Scientist: The target is an acyl carrier protein from Bacillota: MDYLETVIDLISKNLEVPKEKLNAQTDIVNDLDADSLDLVEMVMNIEDEFDIQIDDDVLVNLHTIGDVARELEELDTNR

The starting binder is a nanobody: QVQLQESGGGLVQAGGSLRLSCTASGRTNAIMATGWFRQAPGKEREFVATVWVLRGRTDYADSVKGRFTISRDNAKNTVYLQMNSLKPEDTAVYYCAAGLRFVGTRVEEYDYWGQGTQVTVSS

This is the structural model for those sequences.
């Protein structure tokens, strides 16, 4: 699975941002101006899509799209 | 773009109680977490408590667990710290802090800060 592309697709739909503006270095808060509702919905959508629950300690470290993709790959491959 | 204002500090006898308030203004819909930190003279600013928007998660420093309760009133954009069974070692300036991300217990994770409110617990 291409985790980076999957995360880009989810964020593009959730925030209504063209995929062309998104890459692994995009900061979800600073570059996309996401608010708290946006972030909560993204977490819920990711957890539903992959049937996982992301630990709070992990959430604290997820700043960029690349961070999210890397963590999803680790969670998905360790099950 | 987020402003935080603390209130409710003061002088109280050991064993007493105080409730601190932190009212947010500006871009308040961007706040993911609000926390309380404290700083006693000559010491580093230390974590006290935090509450997240997600799942209502709360966390407390071990030194205050069971005595302090953090809560949030979304309608008022206000977070409260109920401090019970106060001890002289709780004496400090209490700071409200807000994070725009999922944040833990470290000072550098929080983006906006209030100016602080003094809490003094006499023996």
């Amino acid at each position: 699975m291409d985790y980076l592309e999957t995360v880009i697709d989810l964020i593009s739909k959730n925030l209504e941002v063209p995929k062309e503006k998104l890459n692994a270095q995009t900061d979800i808060v600073n570059d996309l101006d996401a608010d708290s509702l946006d972030l909560v919905e993204m977490v819920m959508n990711i957890e539903d899509e992959f049937d996982i629950q992301i630990d709070d300690d992990v959430l604290v470290n997820l700043h960029t799209i690349g961070d999210v993709a890397r963590e999803l790959e680790e969670l998905d491959t360790n099950r | 773009q987020v402003q935080l204002q603390e209130s409710g500090g003061g002088l109280v006898q050991a064993g007493g109680s105080l409730r601190l308030s932190c009212t947010a203004s500006g871009r308040t819909n961007a706040i993911m977490a609000t926390g309380w930190f404290r700083q006693a003279p000559g010491k580093e600013r230390e974590f006290v408590a935090t509450v997240w928007v997600l799942r209502g998660r709360t966390d407390y420093a071990d030194s205050v667990k069971g005595r302090f309760t953090i809560s949030r009133d979304n309608a008022k954009n206000t977070v409260y710290l109920q401090m019970n069974s106060l001890k002289p070692e709780d004496t400090a300036v209490y700071y409200c802090a807000a994070g725009l991300r999922f944040v833990g217990t470290r000072v550098e994770e929080y983006d906006y800060w209030g100016q602080g409110t003094q809490v003094t617990v006499s023996s």

Where do they meet?

Colleague: On a largely helical face of the target, where Leu39, Val40, Val43, Leu59 and Val60 form a hydrophobic patch bordered by the acidic Asp27, Asp33, Asp35, Glu47 and Asp56. All three nanobody CDR loops reach it. Numbering runs sequentially along each chain. Every structure and outcome here comes from computational prediction, not measurement.

Scientist: The first step is Ala30Phe/Arg55Gly, in the binder's CDR1 and CDR2. How does it fare?

Colleague: It ranks lower than the starting design, which remains the incumbent. Ala30 only grazes the target's Asp35 and Ser36, while Arg55 forms salt bridges with its Glu47 and Asp56. Glycine cannot supply those, but the variant has no reliable pose, and neither replacement can be singled out.

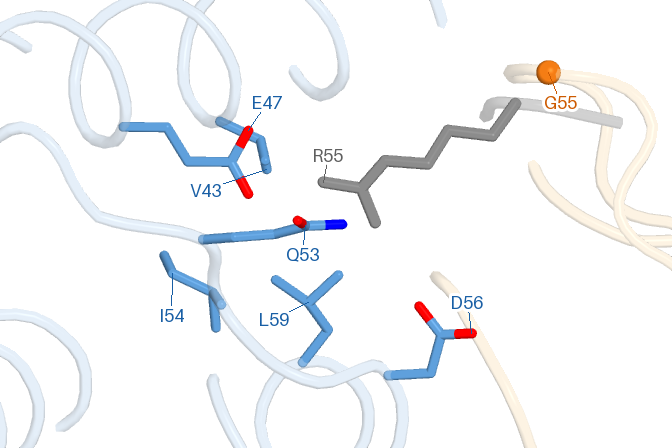
Arg55Gly overlaid on the earlier pose near the target's Glu47 and Asp56, with the old side chain gray, the new residue orange and target residues blue. Each close-up shows one of several predicted models, with close polar atoms joined by dashes; the text goes by what most predictions agree on, which may be fewer bonds.

Scientist: What about Arg101Pro, in CDR3?

Colleague: That is predicted to impair binding. Arg101 pairs with the target's Asp27 and rests against its Val29 and His63. The variant's placement is uncertain, but proline removes the charge and restricts the backbone, and either could matter.

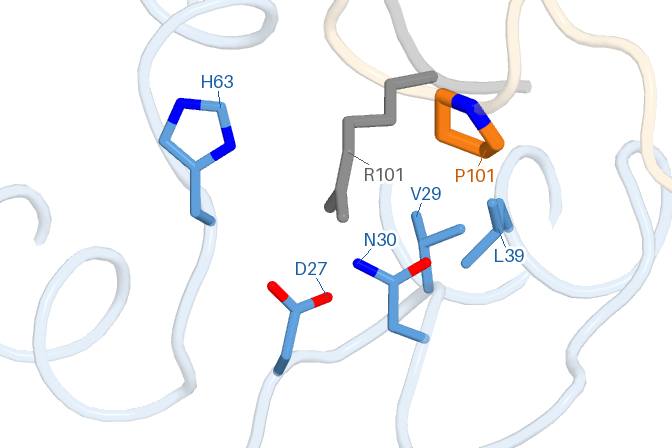
Arg101Pro with the target's Asp27, Val29 and His63.

Scientist: And Asn29Leu/Arg55Met?

Colleague: Predicted affinity is lower. The binder's Asn29 hydrogen-bonds to the target's Asp35 and, through backbone, to its Ser36. Leucine has no polar side chain to offer, and methionine cannot form Arg55's salt bridges. Both are plausible costs, though no dependable pose emerges to check them against.

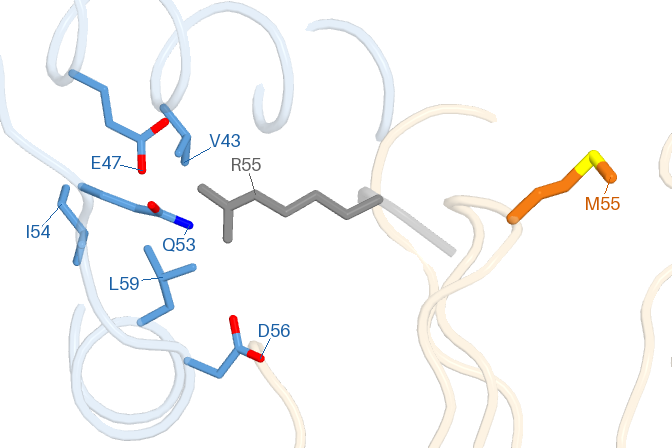
Arg55Met overlaid on the earlier pose near the target's Glu47 and Asp56.

Scientist: What does Ala30Lys do?

Colleague: It ranks higher and becomes the incumbent. Where alanine hardly reaches the target, lysine forms a salt bridge with Asp33, hydrogen-bonds to the Ala34 backbone and lies along Ala34 and Asp35. The binder's Asn29 trades its Asp35 hydrogen bond for packing. A long, positive side chain appears to suit this acidic loop.

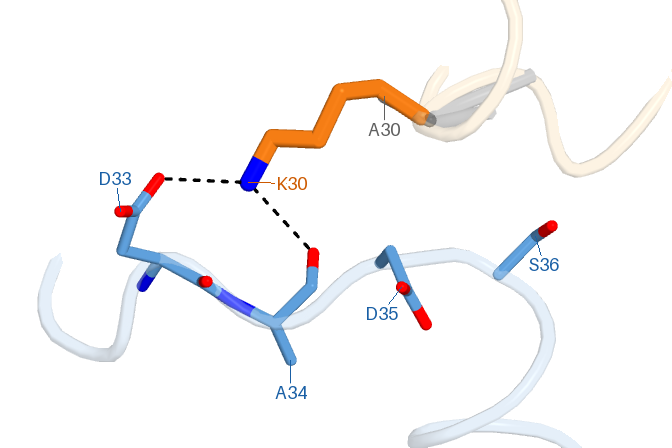
Ala30Lys beside the target's Asp33, Ala34, Asp35 and Ser36.

Scientist: Next is Phe102Tyr, in CDR3.

Colleague: Predicted affinity is much lower, and the incumbent stays. Phe102 sits against the target's Val43 and Leu59. Tyrosine adds only a hydroxyl, but burying one among hydrocarbons without a hydrogen-bond partner is costly. That is an inference, since the variant cannot be placed with confidence.

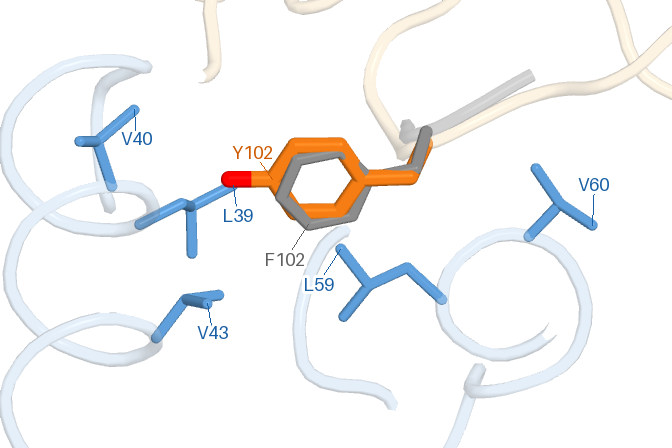
Phe102Tyr with the target's Leu39, Val43 and Leu59.

Scientist: How about Asn29Lys/Phe102Ile?

Colleague: The pair ranks far lower, with no trustworthy pose. It changes both the binder residue lying against the target's Asp35 and Ser36 and the ring covering its Val43 and Leu59. Isoleucine is hydrophobic but smaller and branched, so it may fill that space poorly, though the lysine could also be responsible.

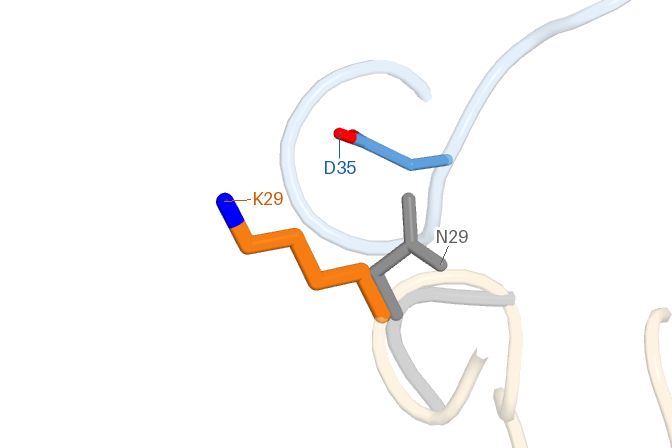
Asn29Lys beside the target's Asp35.

Scientist: And Val103Ile, further along CDR3?

Colleague: It is predicted to impair binding. Both side chains merely brush the target's Val60. Elsewhere, the binder's Arg55 gains a hydrogen bond to the target's Ile54 backbone, while Lys30 loses its hold on the target's Ala34. The local contacts don't explain the result.

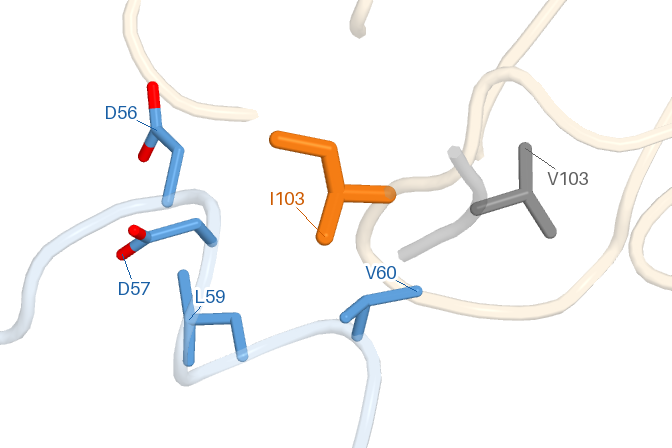
Val103Ile near the target's Leu59 and Val60.

Scientist: What happens with Arg101Tyr/Glu109Thr, both in CDR3?

Colleague: It ranks lower. Tyrosine keeps the packing on the target's Val29 and His63 and hydrogen-bonds to its Asn30, but gives up the Asp27 salt bridge. Threonine loses Glu109's faint contact with the target's Val60. The binder's Arg27 and Lys30 also lose their salt bridges to the target's Asp33. Lost charge pairing may be the cost, but the replacements cannot be separated.

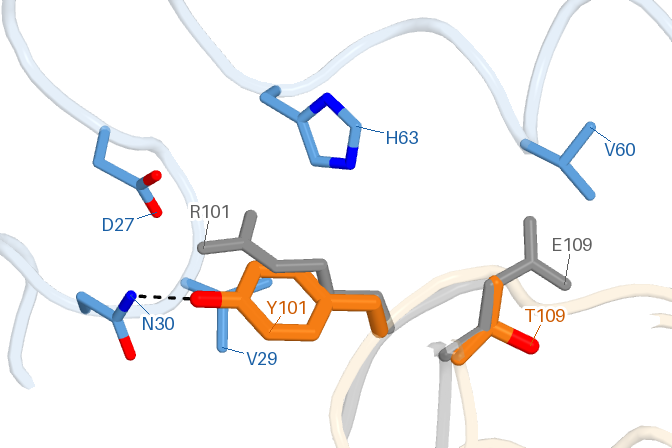
Arg101Tyr/Glu109Thr with the target's Asp27, Val29, Asn30, Val60 and His63.

Scientist: What about Arg55Gly by itself?

Colleague: Predicted affinity is lower. The salt bridges to the target's Glu47 and Asp56 disappear, and glycine makes no lasting contact. The binder's Arg57 also stops packing on Asp56, although its Val53 now meets the target's Ser36. This step isolates position 55 and suggests that its positive charge is useful.

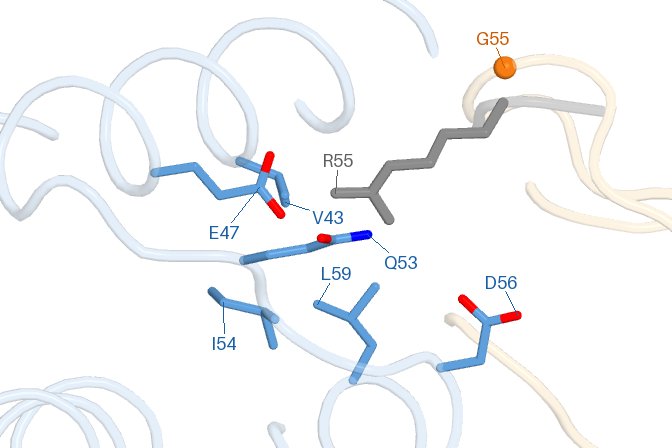
Arg55Gly near the target's Glu47, Ile54 and Asp56.

Scientist: And Arg27His/Trp52Asn, in CDR1 and CDR2?

Colleague: It ranks about the same, so the incumbent is kept. Arg27's salt bridge to the target's Asp33 goes, as does Trp52's packing on its Asp56, Leu59 and Val60, and neither new residue holds a steady contact. The binder's Leu54 picks up the target's Val43. Perhaps neither original side chain contributes much, though opposing effects could cancel.

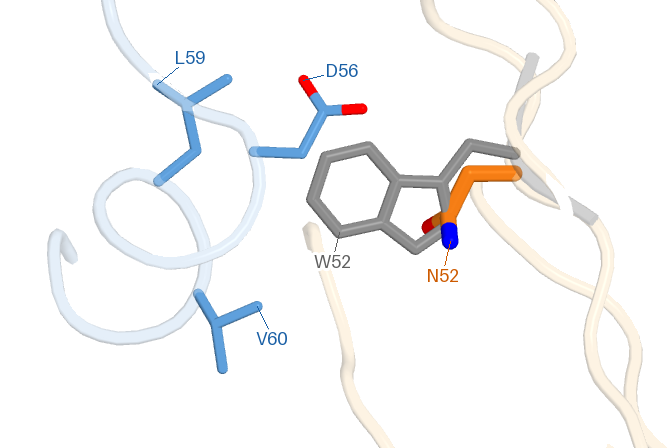
Trp52Asn with the target's Asp56, Leu59 and Val60.

Scientist: How does Asn29Phe do?

Colleague: It is predicted to impair binding. Like asparagine, phenylalanine lies against the target's Asp35 and keeps the backbone hydrogen bonds with its Ser36, so the contacts offer no explanation. A small polar residue may simply fit better beside that aspartate.

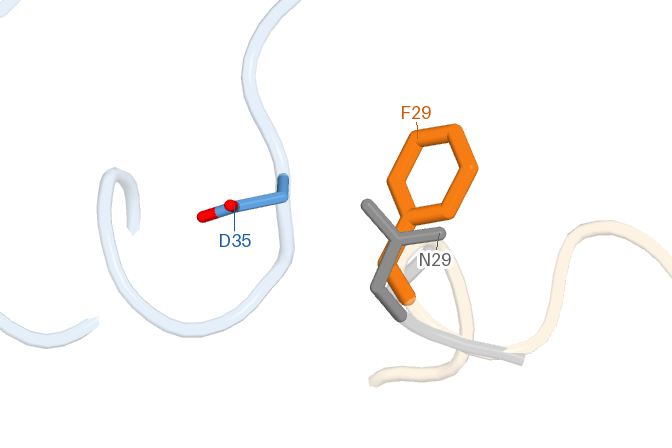
Asn29Phe beside the target's Asp35.

Scientist: Then Met32Leu, also in CDR1?

Colleague: Predicted affinity is higher, making this the incumbent. Leucine touches the same target residues as methionine, Ser36 and Leu39, and the binder's Arg27 actually loses its salt bridge to the target's Asp33. No new contact accounts for the gain. Leucine is less flexible and may fit more snugly.

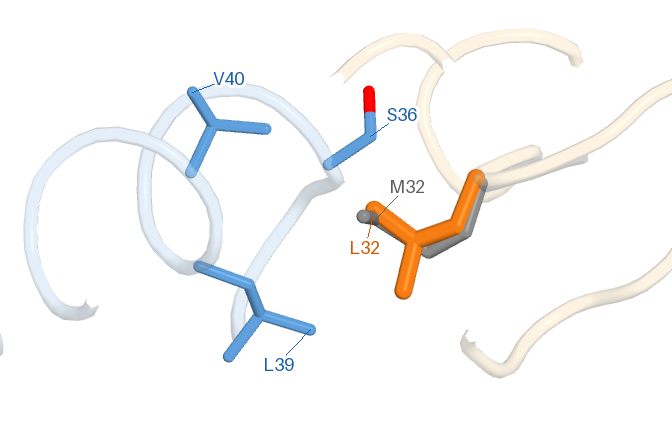
Met32Leu with the target's Ser36, Leu39 and Val40.

Scientist: What does Leu54Phe do in CDR2?

Colleague: It ranks higher and is carried forward. In the incumbent, leucine covers the target's Val40 and Val43; phenylalanine keeps both and extends to Met44 and Leu59. Nearby contacts shift too, with the binder's Arg27 regaining the target's Asp33 and its Ile31 losing a backbone hydrogen bond to the target's Ser36. Fuller coverage of the hydrophobic patch is the likely benefit.

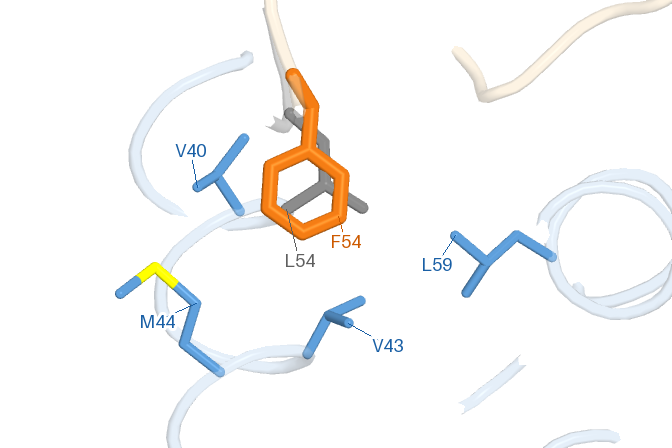
Leu54Phe with the target's Val40, Val43, Met44 and Leu59.

Scientist: And Lys30Ile?

Colleague: Predicted affinity is far lower. Isoleucine still rests on the target's Asp35, but loses the Asp33 salt bridge and the hydrogen bonds to the Asp33 and Ala34 backbone. Together with Ala30Lys, this suggests that the loop rewards a charged hydrogen-bond donor more than bulk.

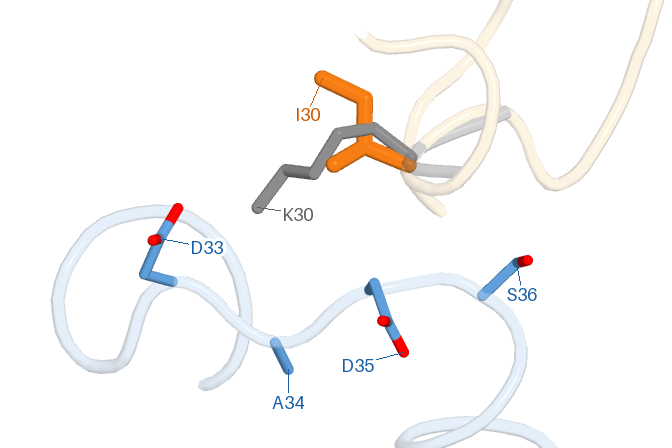
Lys30Ile beside the target's Asp33, Ala34 and Asp35.

Scientist: What about its neighbour, Ile31Leu?

Colleague: That ranks far lower. Either residue makes only glancing contact with the target's Ser36, and the binder's Lys30 loses its hydrogen bond to the target's Ala34 backbone. That hardly explains so large a drop. Isoleucine's branching might help hold CDR1 in shape.

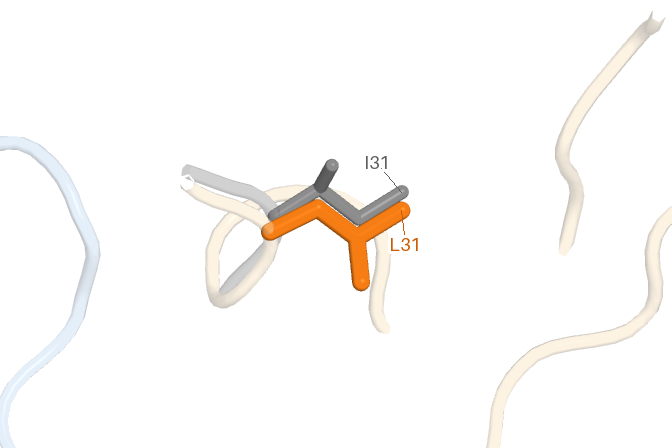
Ile31Leu, with no target residue close enough to be drawn.

Scientist: How does Trp52Arg/Val53Leu fare, in CDR2?

Colleague: It is predicted to improve binding and becomes the incumbent. Arginine gives up tryptophan's contacts with the target's Leu59 and Val60, but stays against Asp56 and adds a salt bridge to it. Valine scarcely meets the target's Ser36, whereas leucine packs against Ser36, Leu37 and Val40. The binder's Ile31 regains its backbone hydrogen bond to Ser36, while Arg27 loses its salt bridge to the target's Asp33. Both replacements look chemically apt, but neither can take sole credit.

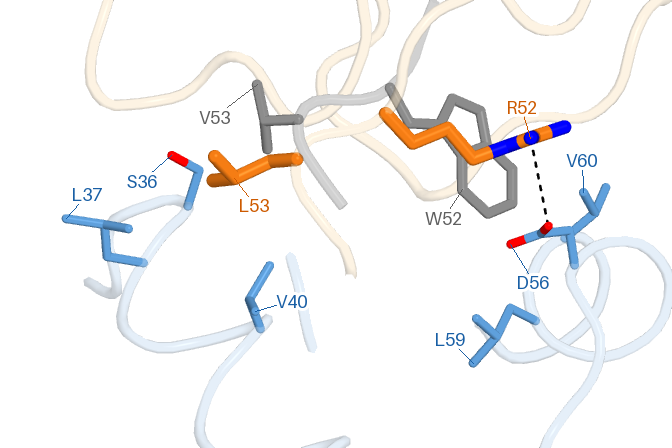
Trp52Arg/Val53Leu with the target's Ser36, Leu37, Val40 and Asp56.

Scientist: And Ile31Ser/Leu32His?

Colleague: Predicted affinity is much lower, and no convincing pose remains. Ile31 makes that backbone hydrogen bond to the target's Ser36, and Leu32 sits on its Ser36 and Leu39. Making both polar could disturb the loop's shape, its packing, or both.

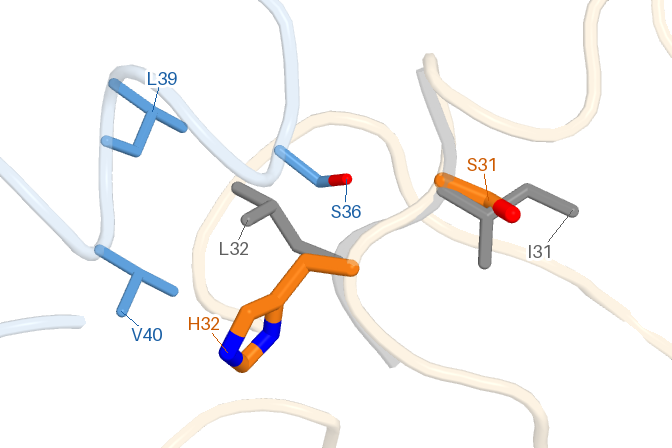
Ile31Ser/Leu32His with the target's Ser36, Leu39 and Val40.

Scientist: Which design is best overall?

Colleague: The one carrying Ala30Lys/Met32Leu/Trp52Arg/Val53Leu/Leu54Phe, which ranks far higher than the start and has a confidently predicted interface: QVQLQESGGGLVQAGGSLRLSCTASGRTNKILATGWFRQAPGKEREFVATVRLFRGRTDYADSVKGRFTISRDNAKNTVYLQMNSLKPEDTAVYYCAAGLRFVGTRVEEYDYWGQGTQVTVSS

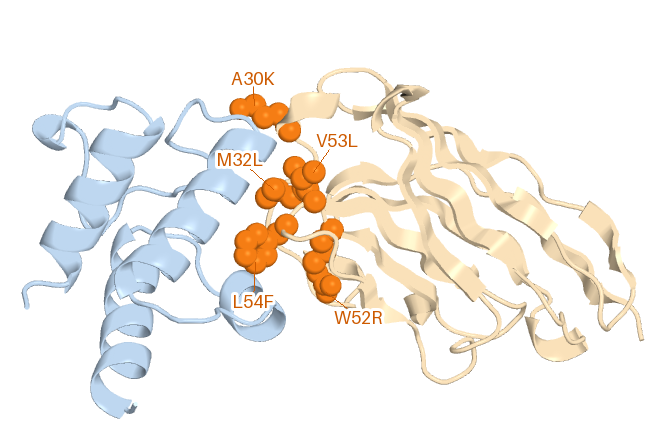
The final complex, with the target pale blue, the binder pale orange and the side chains that differ from the start as orange spheres.

Scientist: So what does this target want from a binder?

Colleague: The predictions favor a hydrophobic centre with positive charges around it. In the centre, the binder's Phe54 and Phe102 both cover the target's Val43 and Leu59, with Phe54 also reaching Val40 and Met44. The binder's Leu32 and Leu53 flank the target's Ser36, meeting its Leu39 and Leu37 respectively.

At the rim, the binder's Arg52 and Arg57 pair with the target's Asp56, Arg55 with its Glu47, and Arg101 with its Asp27. Lysine is favored at binder position 30, though in the final model it keeps only its hydrogen bond to the target's Ala34 backbone. The binder's Asn29 and Ile31 are best retained, supporting backbone hydrogen bonds to the target's Ser36.

The predictions disfavor removing the positive side chains at binder positions 30, 55 and 101, adding a hydroxyl to Phe102, or placing an aromatic ring at 29. They also warn against assuming that conservative replacements are harmless: Ile31Leu and Val103Ile both rank lower, although those side chains hardly meet the target.